Editing a minibinder against a LysR family regulator

The target is a LysR family transcriptional regulator from Gammaproteobacteria.

Target sequence: MQHELSAISIFVTVVEAGSFVKAAEQLHLTRSAISKNIARLEDQLGVALFKRTTRSLSMTDEGALFYEHSRRALSEISVHDKFHRTLILSGFCLLKIAKIS

Starting binder: SEEEIERLKGAIITLRILLRALIALARFYDRRGNEEKARKRRRNARSIRDQIREIEREVRELERA

This is the structural model for those sequences.
């Protein structure tokens, strides 16, 4: 179950990095581990997320749709973590609010 | 334990992302006239929803202990 959250994060990282190799470097995982997680997501969804190409990484239409849903979900989690971390560490959250308003 | 509760809550979050994606995929296939694939996504969505409910029950049990 924790693996499912990891798998979604791995998928988003692969899309944004543009390659399995770069994603493996960023996540400190093997390419095999990344491929296994992608395959598990594809099984759970019943769709292929990437096109079979010999040159570059390319998403299917289903992959693009899943990416948009996943990116929004992870961004919401990341934004909440950022705000808590920023408020605790900076001590100047009022300065940021005053500058915005 | 608190670690098990947090792990299960994380699983619920992941399953909800998958659930929403399956619903969106079903609509995608409906728009394209592929009833078989749409039905399969909706069936998978129901299975995911049931899993979420079971995990929510387990979390409530652990929080009472």
């Amino acid at each position: 179950m924790q693996h499912e959250l990891s798998a979604i994060s791995i998928f988003v990282t692969v899309v944004e990095a543009g390659s399995f190799v770069k994603a493996a470097e960023q996540l400190h995982l093997t390419r095999s581990a990344i491929s296994k997680n992608i395959a598990r997501l594809e099984d759970q969804l019943g769709v292929a997320l990437f096109k079979r190409t010999t040159r570059s990484l390319s998403m299917t239409d289903e992959g693009a749709l899943f990416y948009e849903h996943s990116r929004r979900a992870l961004s919401e989690i990341s934004v909440h973590d950022k705000f808590h971390r920023t408020l605790i560490l900076s001590g100047f959250c009022l300065l940021k609010i005053a500058k915005i308003s | 334990s608190e670690e098990e509760i947090e792990r299960l809550k994380g699983a619920i979050i992941t399953l909800r992302i998958l659930l929403r994606a399956l619903i969106a995929l079903a609509r995608f296939y409906d728009r394209r006239g592929n009833e078989e694939k749409a039905r399969k996504r909706r069936r998978n969505a129901r299975s995911i929803r049931d899993q979420i409910r079971e995990i929510e029950r387990e979390v409530r049990e652990l929080e009472r202990a």

All structures and changes in binding described here are computed, not measured.

The starting binder is the first template, the running best against which a variant is compared. F28->M/R41->F replaces a first-helix ring lying against target D61, E62 and L65, and a second-helix arginine that hydrogen-bonds to the target backbone at L45 and G46. Introduced into the binder, these edits give a severely compromised predicted affinity. The binder shifts, with M28 reaching only target E62 and F41 only V47. Lost ring contacts and lost hydrogen bonds may both contribute.

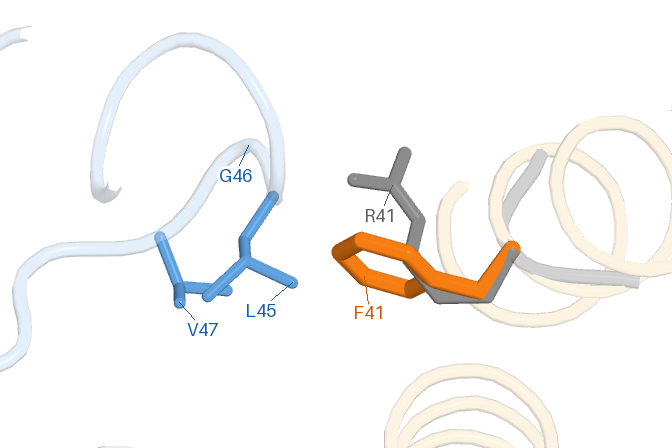
R41->F near target L45, G46 and V47, with the old binder laid onto the new pose; the old side chain is gray, the new one orange and the target's residues blue. In every panel, a dashed line is a polar contact in that particular model; some don't hold up in repeat predictions, and the text doesn't count them.

T14->D changes a first-helix threonine that touches target E4 and hydrogen-bonds to the backbone of L5. Modeling suggests that the binder gains affinity, and this variant becomes the template. D14 now meets target I8, while binder L18 adds contacts with target Q44 and L45. The benefit may lie in better seating of that neighboring leucine.

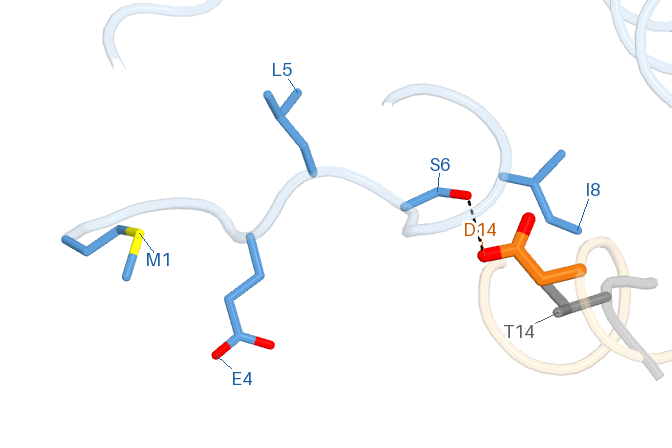
T14->D beside target E4, L5, S6 and I8.

D14->F/L25->I alters that aspartate, next to target I8, and a first-helix leucine resting on target V47, E62 and L65. Following these edits, the complex is predicted to be less stable. The binder moves, and F14 spreads over target E4, L5, I8, L41 and Q44, but I25 misses V47. Extra contacts evidently need not help if the fit changes elsewhere.

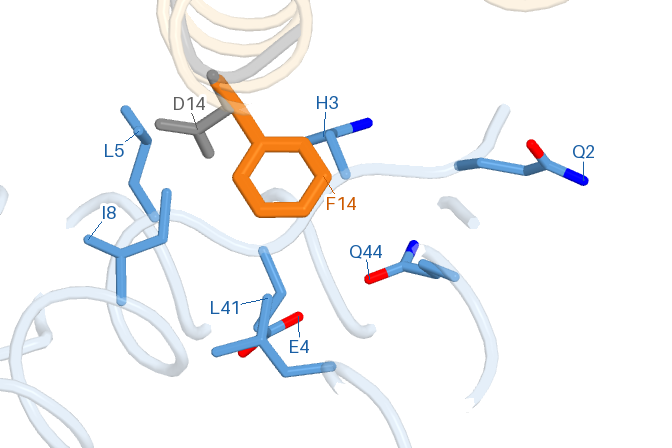
D14->F near target E4, L5, I8, L41 and Q44, with the old binder laid onto the new pose.

Y29->N/R32->L removes a tyrosine that touches target V47 and hydrogen-bonds to E62, and an arginine salt-bridged to target D61. Binding-wise, the variant is predicted to be badly impaired. Neither new residue keeps a steady hold on the target, and binder L25 loses target V47. This acidic patch probably favors long polar partners, though the two losses cannot be separated.

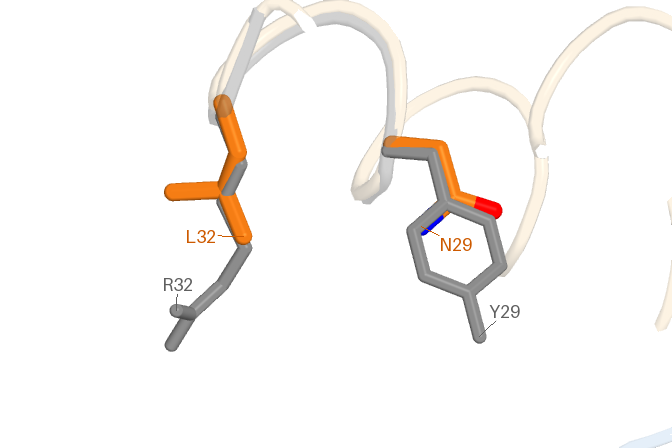
Y29->N/R32->L, with the old binder laid onto the new pose and no target residue near enough to draw.

L25->Y acts alone on the leucine contacting target V47, E62 and L65. If it is introduced, binding is expected to weaken. The tyrosine keeps those partners, adds target L45 and hydrogen-bonds to the E62 backbone, but binder R32 loses its salt bridge to target D61. The ring may be too bulky to fit without disturbing its surroundings.

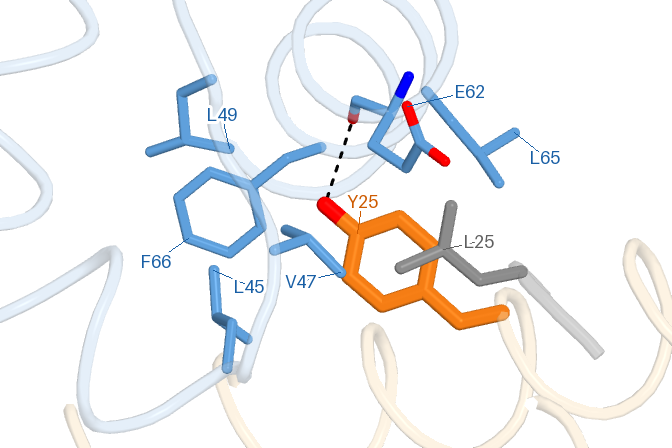
L25->Y among target L45, V47, E62, L65 and F66.

L18->F/F28->W enlarges the leucine against target Q44, L45 and F66, and the ring against target D61, E62 and L65. A note on this pair: predicted binding goes down sharply. W28 keeps the same partners, while F18 trades target F66 for L41. The binder shifts, and its D14 and L25 lose target I8 and V47, respectively, suggesting crowding by one or both larger rings.

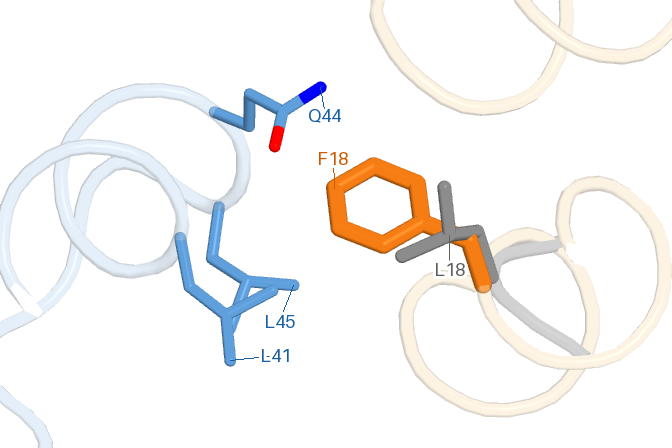
L18->F beside target L41, Q44 and L45, with the old binder laid onto the new pose.

A21->P replaces a first-helix alanine facing target F66. Introduced into the binder, it gives a heavily compromised predicted affinity. P21 touches target F66 and H69, but the binder repositions, pulling its D14 off target I8 and its L18 off target Q44 and L45. Proline lacks the backbone NH that a helix needs, so it probably distorts the main binding helix.

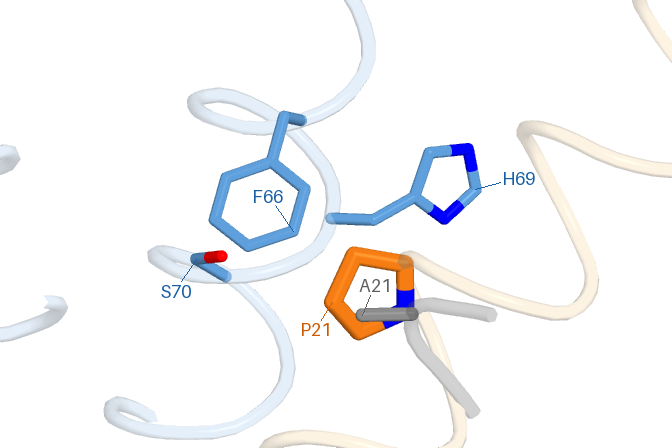
A21->P near target F66, H69 and S70, with the old binder laid onto the new pose.

L18->N/Y29->R changes the leucine on target Q44, L45 and F66, and the tyrosine on target V47 and E62. Modeling suggests that the binder loses much of its affinity. No reliable pose emerges, so new contacts cannot be read. Burying a polar amide against a largely hydrophobic patch is plausibly costly, as is giving up the tyrosine ring.

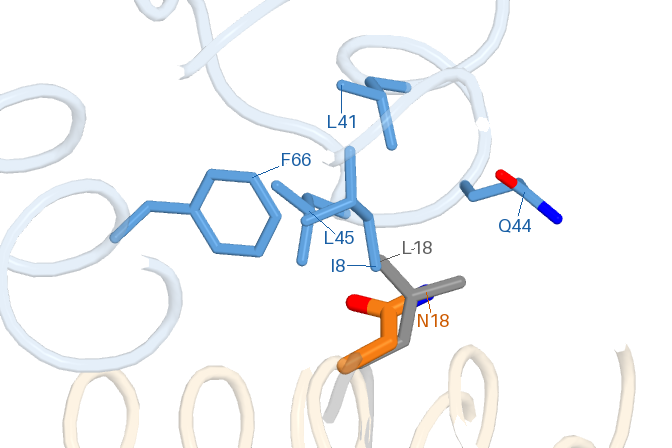
L18->N near target I8, L41, Q44, L45 and F66, with the variant laid onto the template's pose.

L18->R/R41->A edits the same leucine along with the arginine that hydrogen-bonds to the target's L45 backbone and touches G46 and V47. Following these edits, the modeled complex is far less stable. R18 hydrogen-bonds to target Q44 but gives up the leucine's packing, and A41 makes no lasting contact. One new polar bond seems a poor exchange for both anchors.

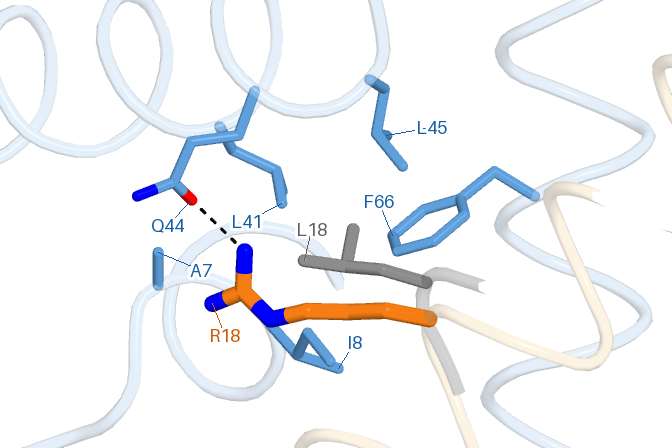
L18->R among target I8, L41, Q44, L45 and F66.

L18->I/A21->G reshapes the leucine on target Q44, L45 and F66 and trims the alanine facing F66. Binding-wise, the variant is predicted to be improved, and it becomes the template. I18 settles against target I8, L41 and Q44, while the backbones of binder G21 and I17 hydrogen-bond to target H69. Removing the methyl group may let the histidine approach, although neither edit is tested alone.

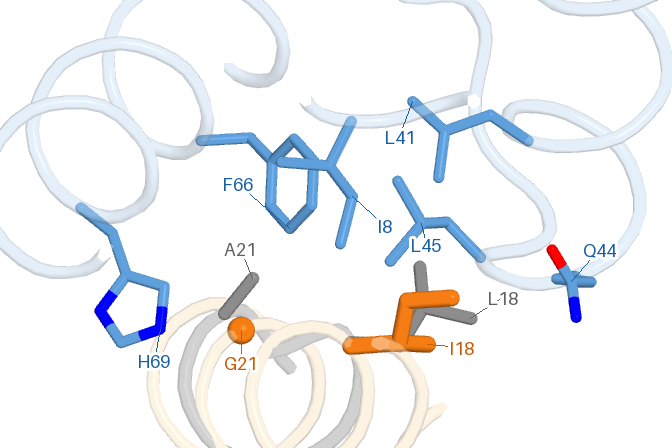
L18->I/A21->G with target I8, L41, Q44, L45, F66 and H69.

E6->F/I18->V changes a binder glutamate with no steady target partner and shortens the isoleucine on target I8, L41 and Q44. If these edits are introduced, binding is expected to stay about the same, so the template stands. F6 finds no partner either, and V18 only grazes the hydrophobic patch. Binder D14 regains target I8, perhaps offsetting the looser fit.

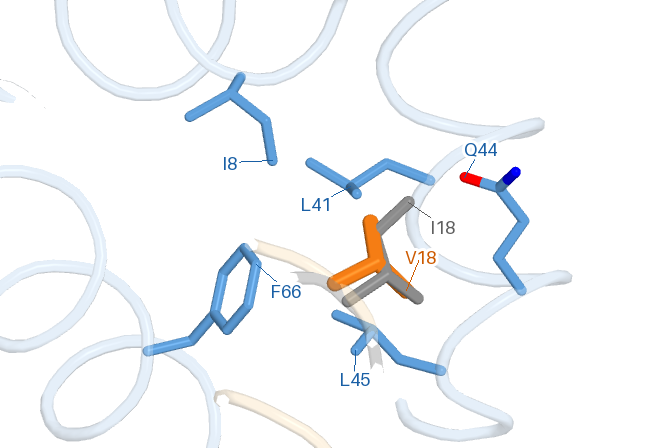
I18->V near target I8, L41, Q44, L45 and F66.

R41->E/N44->W alters the arginine bonded to the target's L45 backbone and a second-helix asparagine that brushes target Q44, L45 and G46. A note on these edits: predicted binding goes down steeply. The binder cannot be placed with confidence. Glutamate cannot donate a hydrogen bond to a backbone carbonyl as arginine can, and the tryptophan may add crowding.

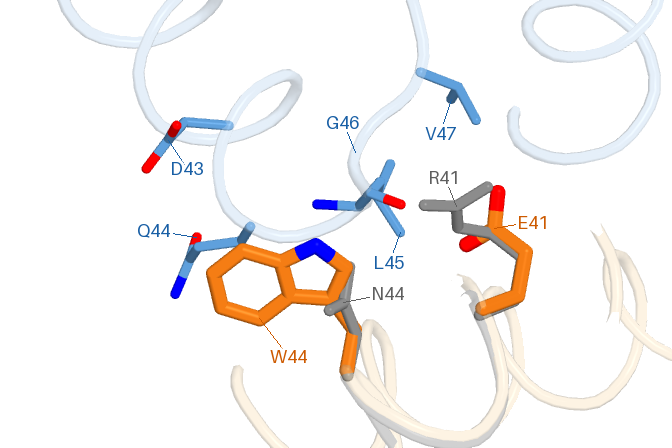
R41->E/N44->W near target Q44, L45, G46 and V47, with the variant laid onto the template's pose.

D14->Y/N44->T replaces the aspartate, which in this template hydrogen-bonds to target S6, and the same lightly engaged asparagine. Introduced into the binder, the pair gives a predicted affinity that is roughly conserved, and the template is kept. Y14 touches target S6 and I8 and hydrogen-bonds to Q44, which T44 just skims. The binder shifts and its R41 loses target V47, so gains and losses may cancel.

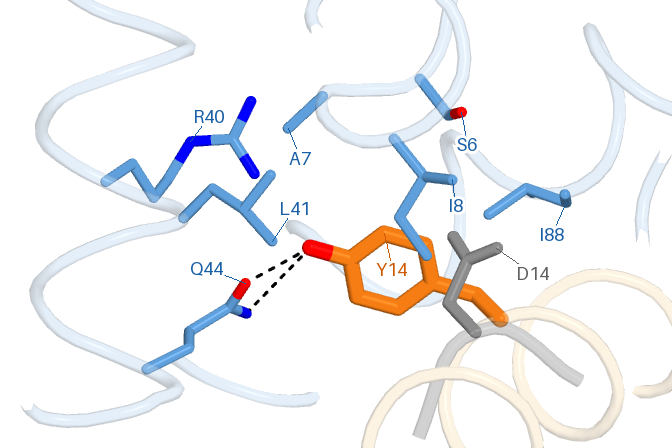
D14->Y among target S6, I8, L41 and Q44.

A24->L/D50->R changes a first-helix alanine in faint contact with target L65 and a second-helix aspartate with no steady target partner. Modeling suggests that the binder gains affinity, making this variant the template. L24 leans on target H69, binder I17 also gains that contact, and binder D14 recovers target I8. R50 stays off the interface. Packing around the histidine is the likelier cause, but a charge effect cannot be excluded.

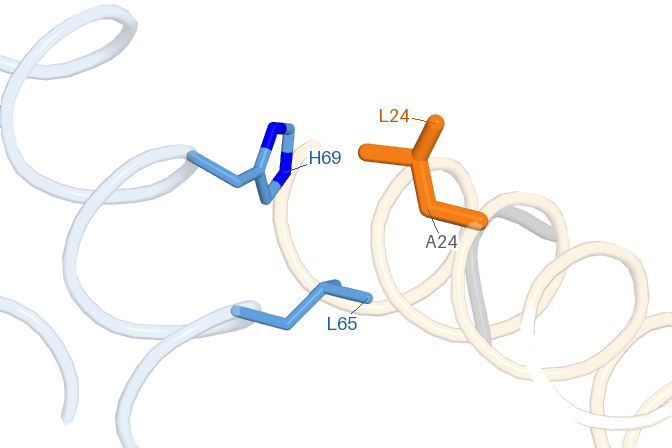
A24->L beside target L65 and H69.

I17->M/R41->I swaps the isoleucine against target I8, H69 and A73, and the arginine on target L45, G46 and V47. Following these edits, the complex is computed to be less stable. M17 extends to target L74 and I77 but stops packing against H69, I41 makes only glancing contacts, and binder D14 loses target S6 and I8. Binder N44 picks up a bond to the target's L45 backbone, apparently without making up the difference.

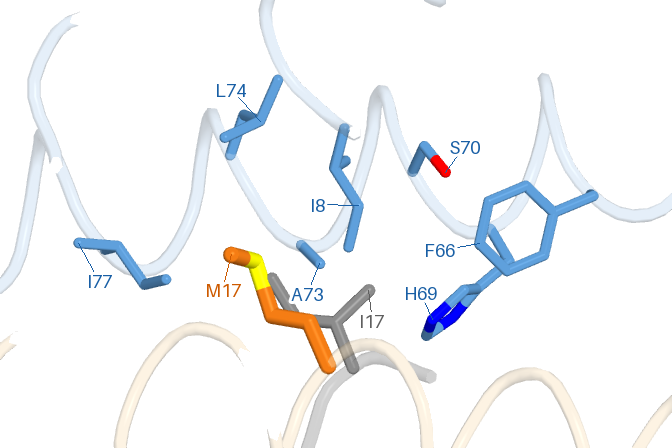
I17->M among target I8, H69, A73, L74 and I77.

I17->P/R41->E edits the same two residues, the isoleucine whose backbone hydrogen-bonds to target H69 and the arginine bonded to target L45. Binding-wise, the variant is predicted to be severely impaired. No dependable pose is found. A proline within the helix and a reversed charge facing the target backbone could each be responsible.

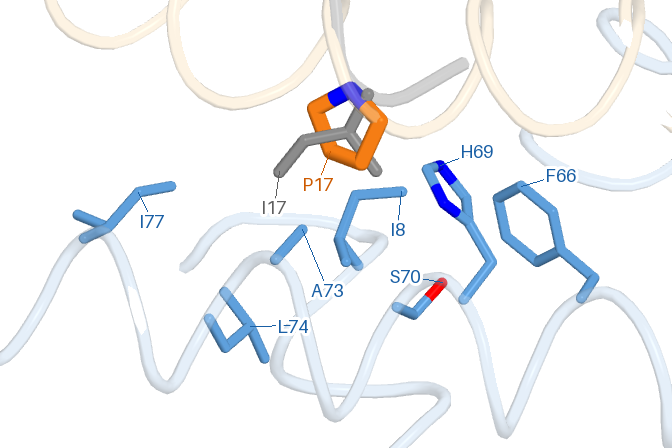
I17->P near target I8, H69, A73 and I77, with the variant laid onto the template's pose.

The best design overall carries T14->D/L18->I/A21->G/A24->L/D50->R. It is predicted to bind far better than the starting binder, with a confidently modeled interface.

Final binder: SEEEIERLKGAIIDLRIILRGLILLARFYDRRGNEEKARKRRRNARSIRRQIREIEREVRELERA

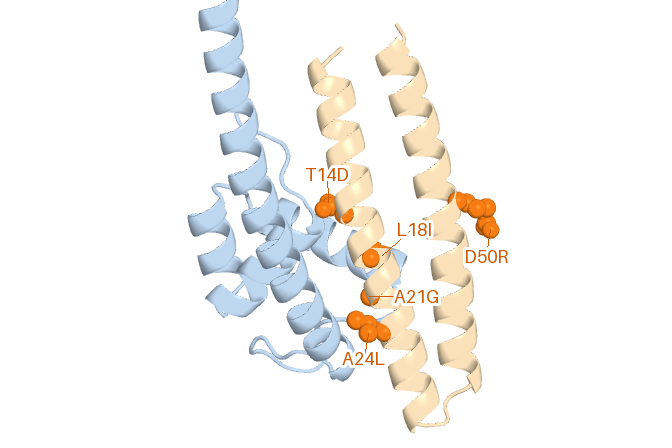
The whole final complex, with the target pale blue, the binder pale orange and the side chains that differ from the start as orange spheres.

The predictions favor an unbroken first helix presenting medium-sized aliphatic side chains: I17 toward target I8, H69 and A73; I18 toward target L41 and Q44; L22 toward target L45; and L25 toward target L45, V47, E62 and L65. Around target H69, they favor a tiny residue at binder position 21 and leucine at 24, each gained alongside another edit. At position 14, aspartate near target S6 and I8 is preferred to threonine, and tyrosine appears tolerated.

They also favor keeping the binder's aromatic F28 and Y29 against target E62 and its neighbors, and R41 as a hydrogen-bond donor to the target's L45 backbone. Every variant replacing one of these three loses predicted affinity, though always with a second edit present. The changes to avoid are proline in the binding helix, tyrosine at 25 and, less certainly, aromatic or polar residues at 18.